# Mutating a nanobody against a four-helix bundle copper-binding protein

The target was a four-helix bundle copper-binding protein from Moraxellaceae, possibly a single domain of a longer chain. The binder was a nanobody (VHH) of 115 residues.

Target sequence: MMTNLSDCAKACIECSTACTTCAYTCLKEDVQMMRQCIQNCLECSELCKLCAAFDQHQSALRPDLCALCASACERCYVECSQHQHEHCQICTQACQQCAQACRKMAA

Starting nanobody: QVQLQESGGGLVQPGGSLRLSCAASGSISDFDELGWYRQPPGKQREWVATIDSDGKPFYADSVKGRFAISRDNAKNTVYLQMNDLKPEDTAVYYCNAASKRPLSWGQGTQVTVSS

The site lay on the target's helices and included Y77 and V78, polar residues such as Q93 and Q96, and the charged E74, R103 and K104. The nanobody met it with both its CDR loops and its framework. Numbering is sequential along each chain, with no antibody scheme applied.

All structures were modelled, and every statement about binding is a prediction from those models, not a measurement. Each variant was made from, and compared with, the best design so far, called the baseline. Mutations always refer to the nanobody.

Variant 1. S99T added a methyl group to a CDR3 serine that only grazed the target's Q93. Predicted affinity was essentially unchanged, and the starting design remained the baseline. The threonine made no lasting contact with the target, which suggested that this side chain contributed little to the interface.

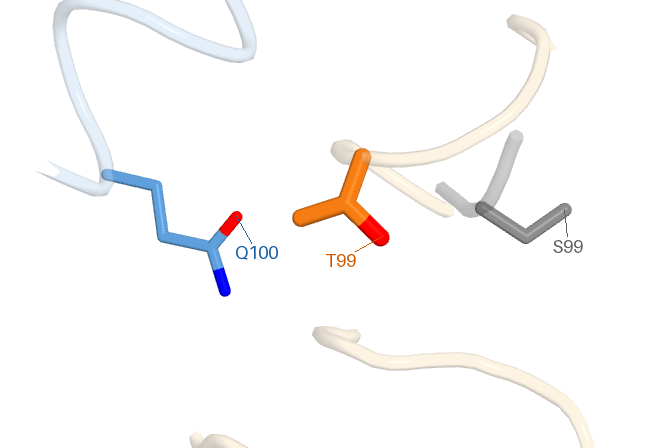
S99T near the target's Q100, with the old binder laid onto the new pose, the old side chain in gray, the new one in orange and target residues in blue. In every panel, a dashed line is a polar contact in that particular model; the text goes by what most predictions agree on, which may be fewer bonds.

Variant 2. S99P + L103M changed the same serine along with a CDR3 leucine that rested against the target's Y77 and T92. The calculation had no preference between this variant and the baseline, so neither mutation was kept. The proline had no steady partner, while the methionine lay against the target's S81. One packing contact may simply have substituted for another.

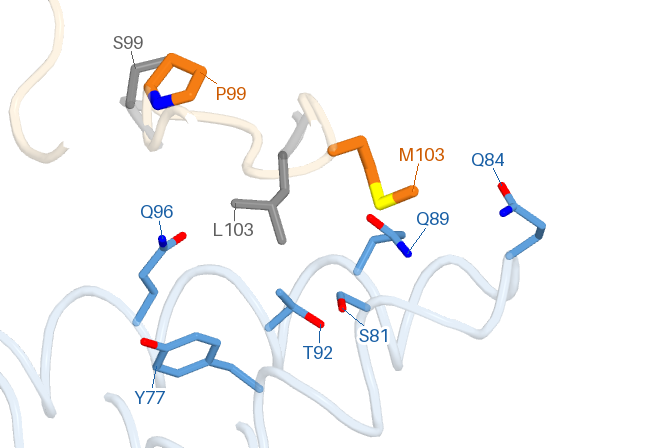
S99P + L103M, with target residues including Y77, S81, T92 and Q96.

Variant 3. F58Q replaced a CDR2 phenylalanine that lay against the target's R103 and K104. The variant was a poorer predicted binder and was dropped. It could not be placed reliably on the target, so its contacts were unknown. Arginine and lysine have long carbon stems that can rest on an aromatic ring, and a flexible, polar glutamine probably offered them less support.

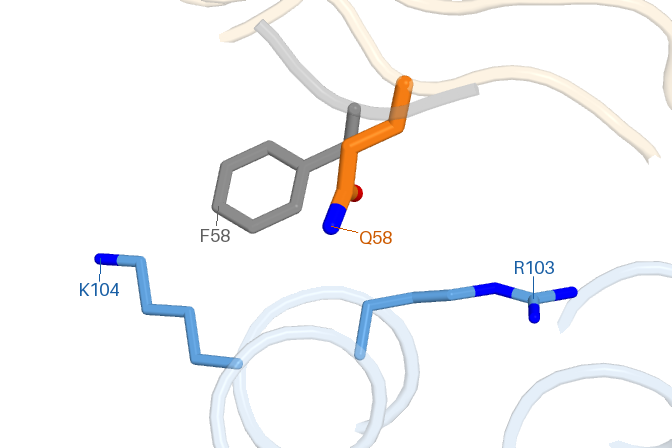
F58Q beside the target's R103 and K104.

Variant 4. T50S removed a methyl group from a CDR2 threonine at the edge of contact with the target's R103. The predicted effect was neutral, and the baseline stood. Serine brushed R103 just as lightly, so the methyl group appeared to be dispensable.

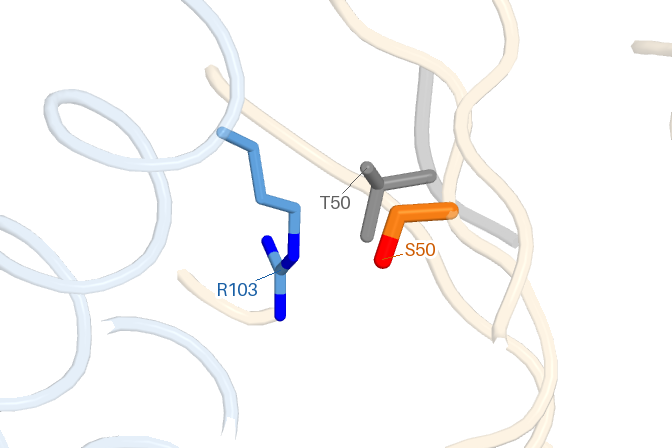
T50S beside the target's R103.

Variant 5. D52N exchanged an acid for an amide in CDR2, where the aspartate formed a salt bridge with the target's K104. Predicted affinity fell, and the mutation was not kept. The model gave no dependable binding arrangement. Because asparagine is close to aspartate in size and shape, the missing negative charge was the likeliest cause.

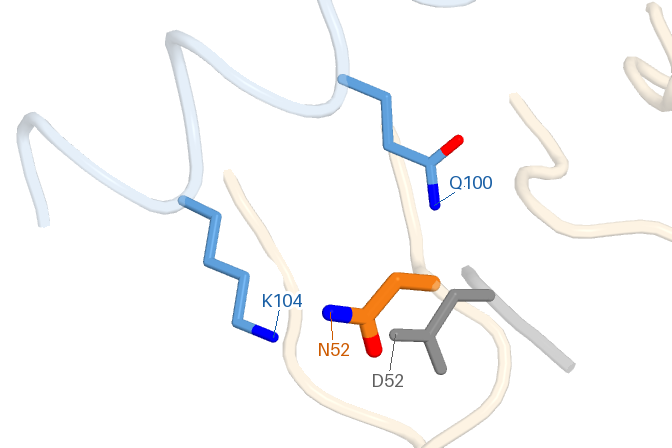
D52N with the target's Q100 and K104.

Variant 6. D52A cut the same partner of the target's K104 back to a methyl group. The calculation disfavored it, and the aspartate stayed. Again the position of the nanobody was uncertain. Two different neutral replacements had now fared worse, supporting the inference that the charge pairing mattered.

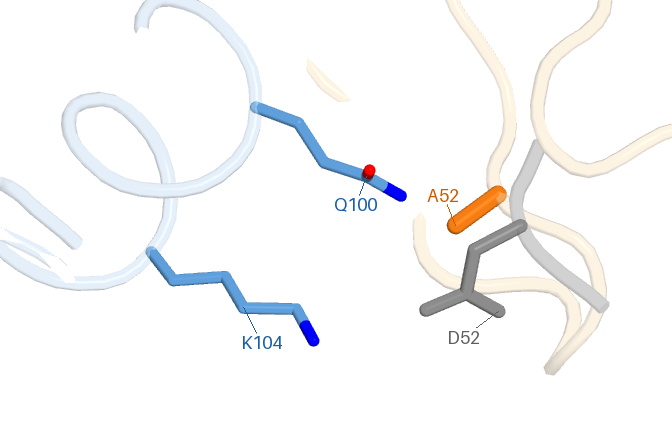
D52A with the target's Q100 and K104.

Variant 7. A98Y put a large aromatic residue in place of a CDR3 alanine that sat against the target's Q96. Predicted affinity held about level, so alanine was retained. The tyrosine spread across the target's Q93, Q96 and Q97 and hydrogen-bonded to Q97, while the nanobody's W105 gained packing against the target's S81. These additions did not explain the flat result, a reminder that a broader interface need not be a better one.

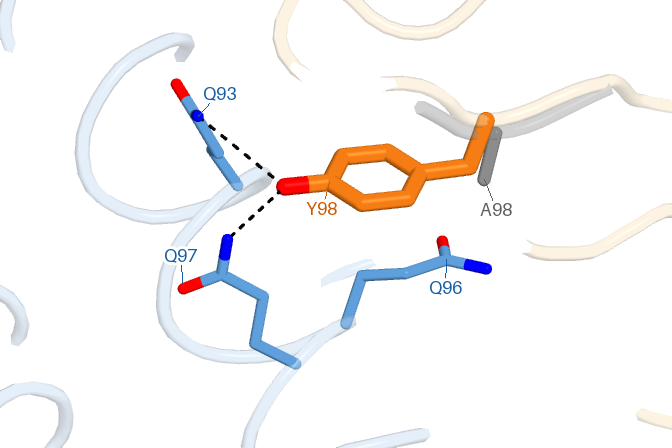
A98Y with the target's Q93, Q96 and Q97.

Variant 8. L103T made the CDR3 leucine lying against the target's Y77 and T92 smaller and more polar. The variant was favored by the calculation and became the baseline. Threonine itself only skimmed those residues. Elsewhere, the nanobody's N96 settled against the target's Y77 and its framework Y37 hydrogen-bonded to the target's E74, although its E33 also came close to the like charge of E74. The shorter side chain may have let neighboring residues seat better.

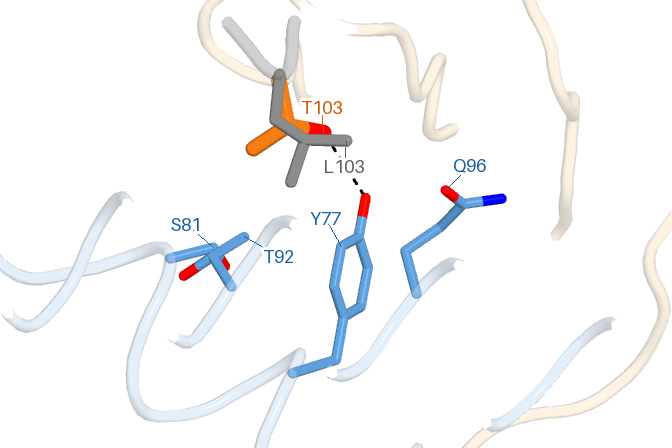
L103T with the target's Y77, S81, T92 and Q96.

Variant 9. R101S removed a long, positive CDR3 side chain that had no consistent contact with the target. It was neither a better nor a poorer predicted binder, and the L103T design remained the baseline. The serine just reached the target's Q93. The arginine had apparently been doing little for the interface.

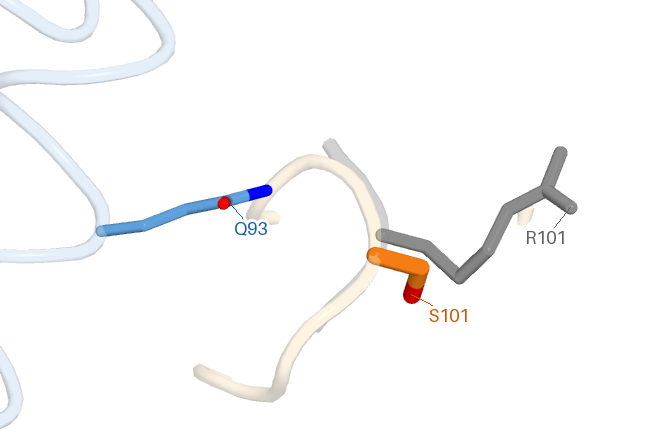
R101S near the target's Q93.

Variant 10. T50K introduced a long, positive side chain at the CDR2 position that lightly touched the target's R103. Predicted affinity fell sharply, and the variant was discarded. No trustworthy model of the complex emerged. Lysine probably crowded this spot, and repulsion from the positive R103 may have added to the cost.

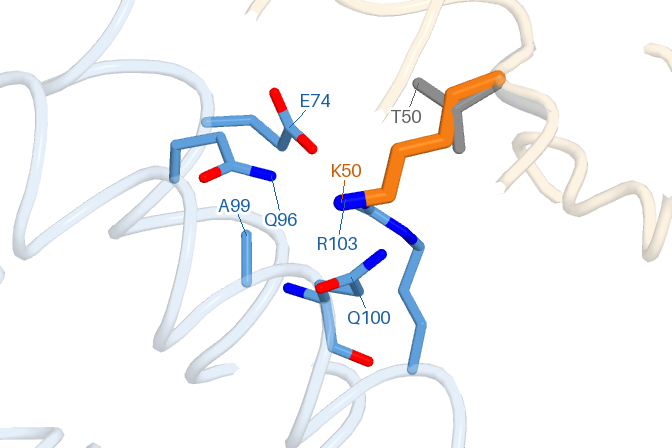
T50K laid onto the earlier design's pose, with target residues including E74, Q100 and R103.

Variant 11. N96V + K100T altered two CDR3 residues. The asparagine had packed against and hydrogen-bonded to the target's Y77, while the lysine had only brushed the target's Q93. The predicted effect was negative, and neither mutation was carried forward. Valine hardly reached Y77, threonine found no stable partner, and the nanobody's Q44 lost its hold on the target's Q36. Valine's side chain cannot form hydrogen bonds, which offered a plausible reason, but the two mutations were not separated.

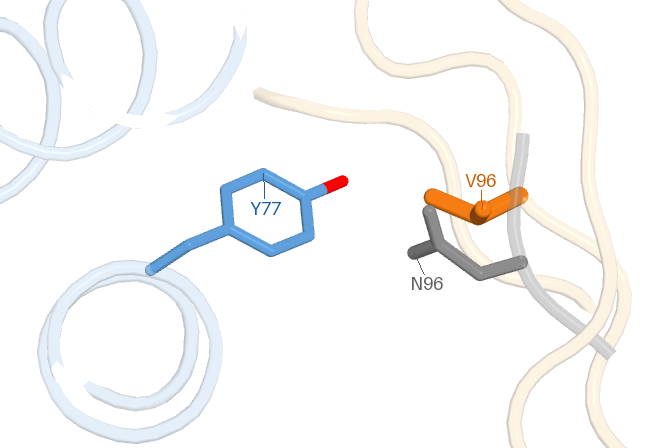
N96V beside the target's Y77.

Variant 12. T50H placed an imidazole ring where the CDR2 threonine grazed the target's R103. This was disfavored by the calculation, so threonine stayed. Histidine did pack against R103, but the nanobody's E33 lost its salt bridge to that arginine and its Y37 lost the hydrogen bond to the target's E74. With serine tolerated and both larger residues costly, position 50 seemed to have room for only a small side chain.

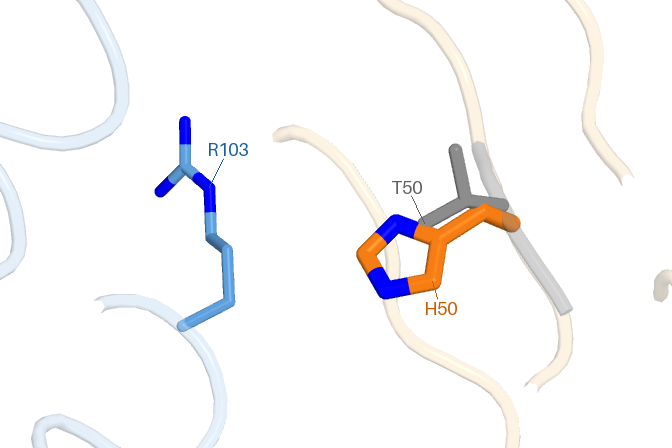
T50H beside the target's R103.

Variant 13. F58Y + T103N added a hydroxyl to the CDR2 ring lying against the target's R103 and K104, and replaced the CDR3 threonine that skimmed the target's Y77 and T92. The pair made a poorer predicted binder and was set aside. Tyrosine preserved the ring's packing. The new asparagine and the nanobody's N96 both hydrogen-bonded to the target's Q96, while the nanobody's E33 lost its bond to that glutamine and its Y37 switched from the target's E74 to Y77. This reshuffling did not clearly explain the result or single out either mutation.

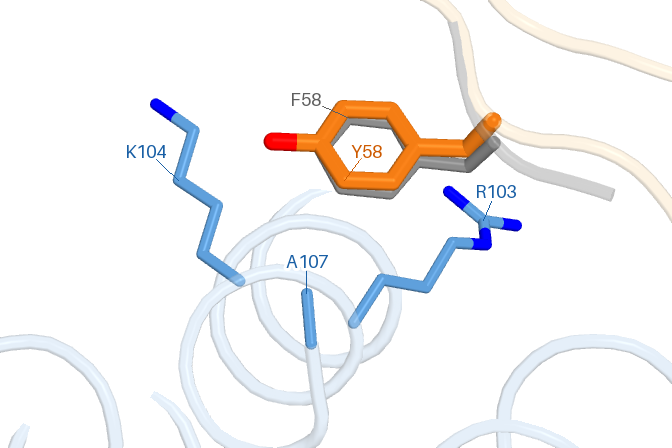
F58Y with the target's R103, K104 and A107.

Variant 14. E33D + N96V shortened a CDR1 glutamate and replaced the CDR3 asparagine that engaged the target's Y77. The glutamate had formed a salt bridge with the target's R103 and a hydrogen bond with its Q96, while lying near its E74. The predicted effect was strongly negative, and the baseline was unchanged. The complex could not be modelled with confidence. Aspartate keeps the charge but may have been too short to reach the same partners. N96V had also been present in the disfavored variant 11, however, so the loss could not be assigned to E33D alone.

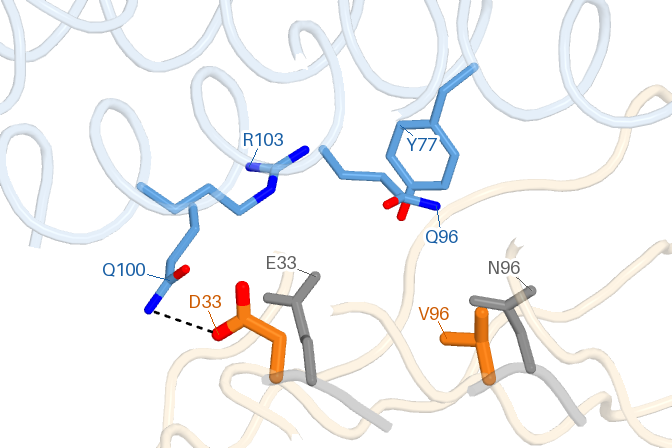
E33D + N96V with the target's Y77, Q96, Q100 and R103.

Variant 15. P102S replaced a CDR3 proline that made no sustained contact with the target. Predicted affinity rose, and the design carrying P102S + L103T became the baseline. Serine only grazed the target's Q93, but the nanobody's D32 gained a hydrogen bond to the target's Q97, and its K100 packed against the same glutamine. Proline restricts the backbone, so removing it may have allowed the loop to fit the helix more closely.

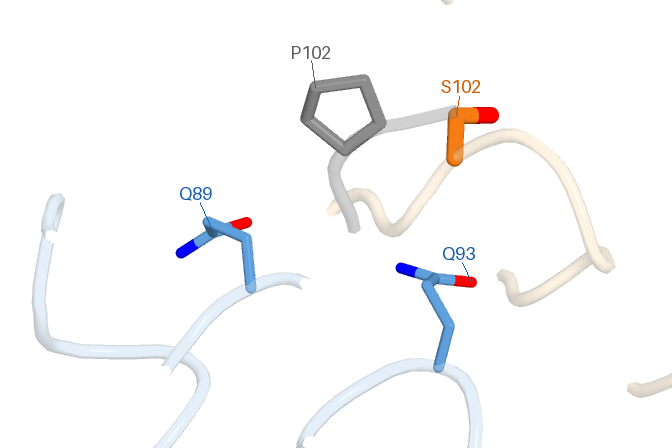
P102S with the target's Q89 and Q93.

Variant 16. D32Y + R101S changed CDR1 and CDR3 together. The aspartate had hydrogen-bonded to the target's Q97 and, through the backbone, to its Q100, while the arginine now lightly touched the target's Q93. The variant was a better predicted binder, and both mutations were kept. Tyrosine packed against Q97 and Q100, hydrogen-bonded to the backbone of Q97 and preserved the backbone bond to Q100. Serine made a backbone hydrogen bond with Q93. The nanobody's N96 moved from the target's Y77 to Q96, its Y37 bonded to Y77, and its T103 packed against the target's T92, while its K100 left Q97. The ring's cover of the glutamines was a plausible source of the gain, since R101S alone had been neutral. That test used an earlier baseline, though, so the credit remained shared.

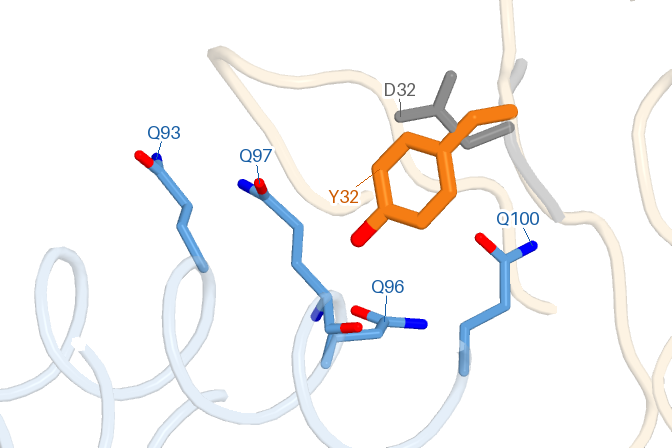
D32Y with the target's Q93, Q96, Q97 and Q100.

The best design overall carried D32Y + R101S + P102S + L103T. The calculation favored it by a wide margin over the starting nanobody, although its modelled interface was only moderately confident.

Final nanobody: QVQLQESGGGLVQPGGSLRLSCAASGSISDFYELGWYRQPPGKQREWVATIDSDGKPFYADSVKGRFAISRDNAKNTVYLQMNDLKPEDTAVYYCNAASKSSTSWGQGTQVTVSS

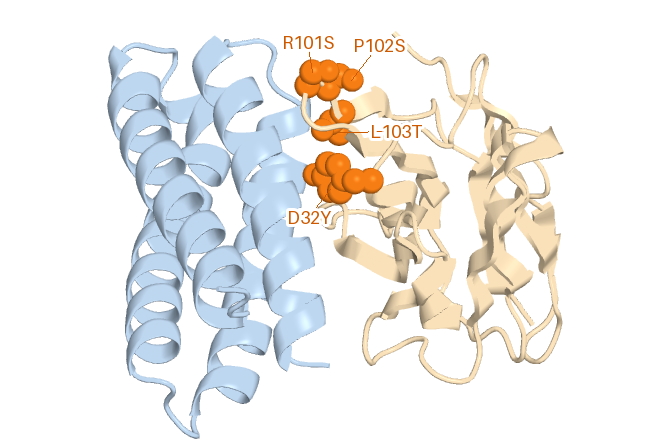
The whole final complex, with the target in pale blue, the nanobody in pale orange and side chains that differ from the start as orange spheres.

At the target's basic patch, the predictions favored acids and an aromatic ring: the nanobody's E33 paired with R103, its D52 paired with K104, and its F58 lay against both. Single mutations supported the roles of D52 and F58, whereas E33 was changed only as part of a pair. The nanobody's framework Y37, Q44, R45, W47 and W105 also carried the interface, across the target's Q36, E74, Y77, V78 and S81, but were never varied.

Along the target's glutamine-rich helix, the predictions favored tyrosine at nanobody position 32, in company with serine at 101, and small polar residues at 102 and 103. The nanobody's N96 supplied a hydrogen bond, and both variants with valine there were disfavored, while the substitutions tried at 98 and 99 made little difference. The changes to avoid, by these predictions, were neutralizing D52, replacing the F58 ring with a flexible polar side chain, and putting a bulky or positive residue at position 50 beside the target's R103.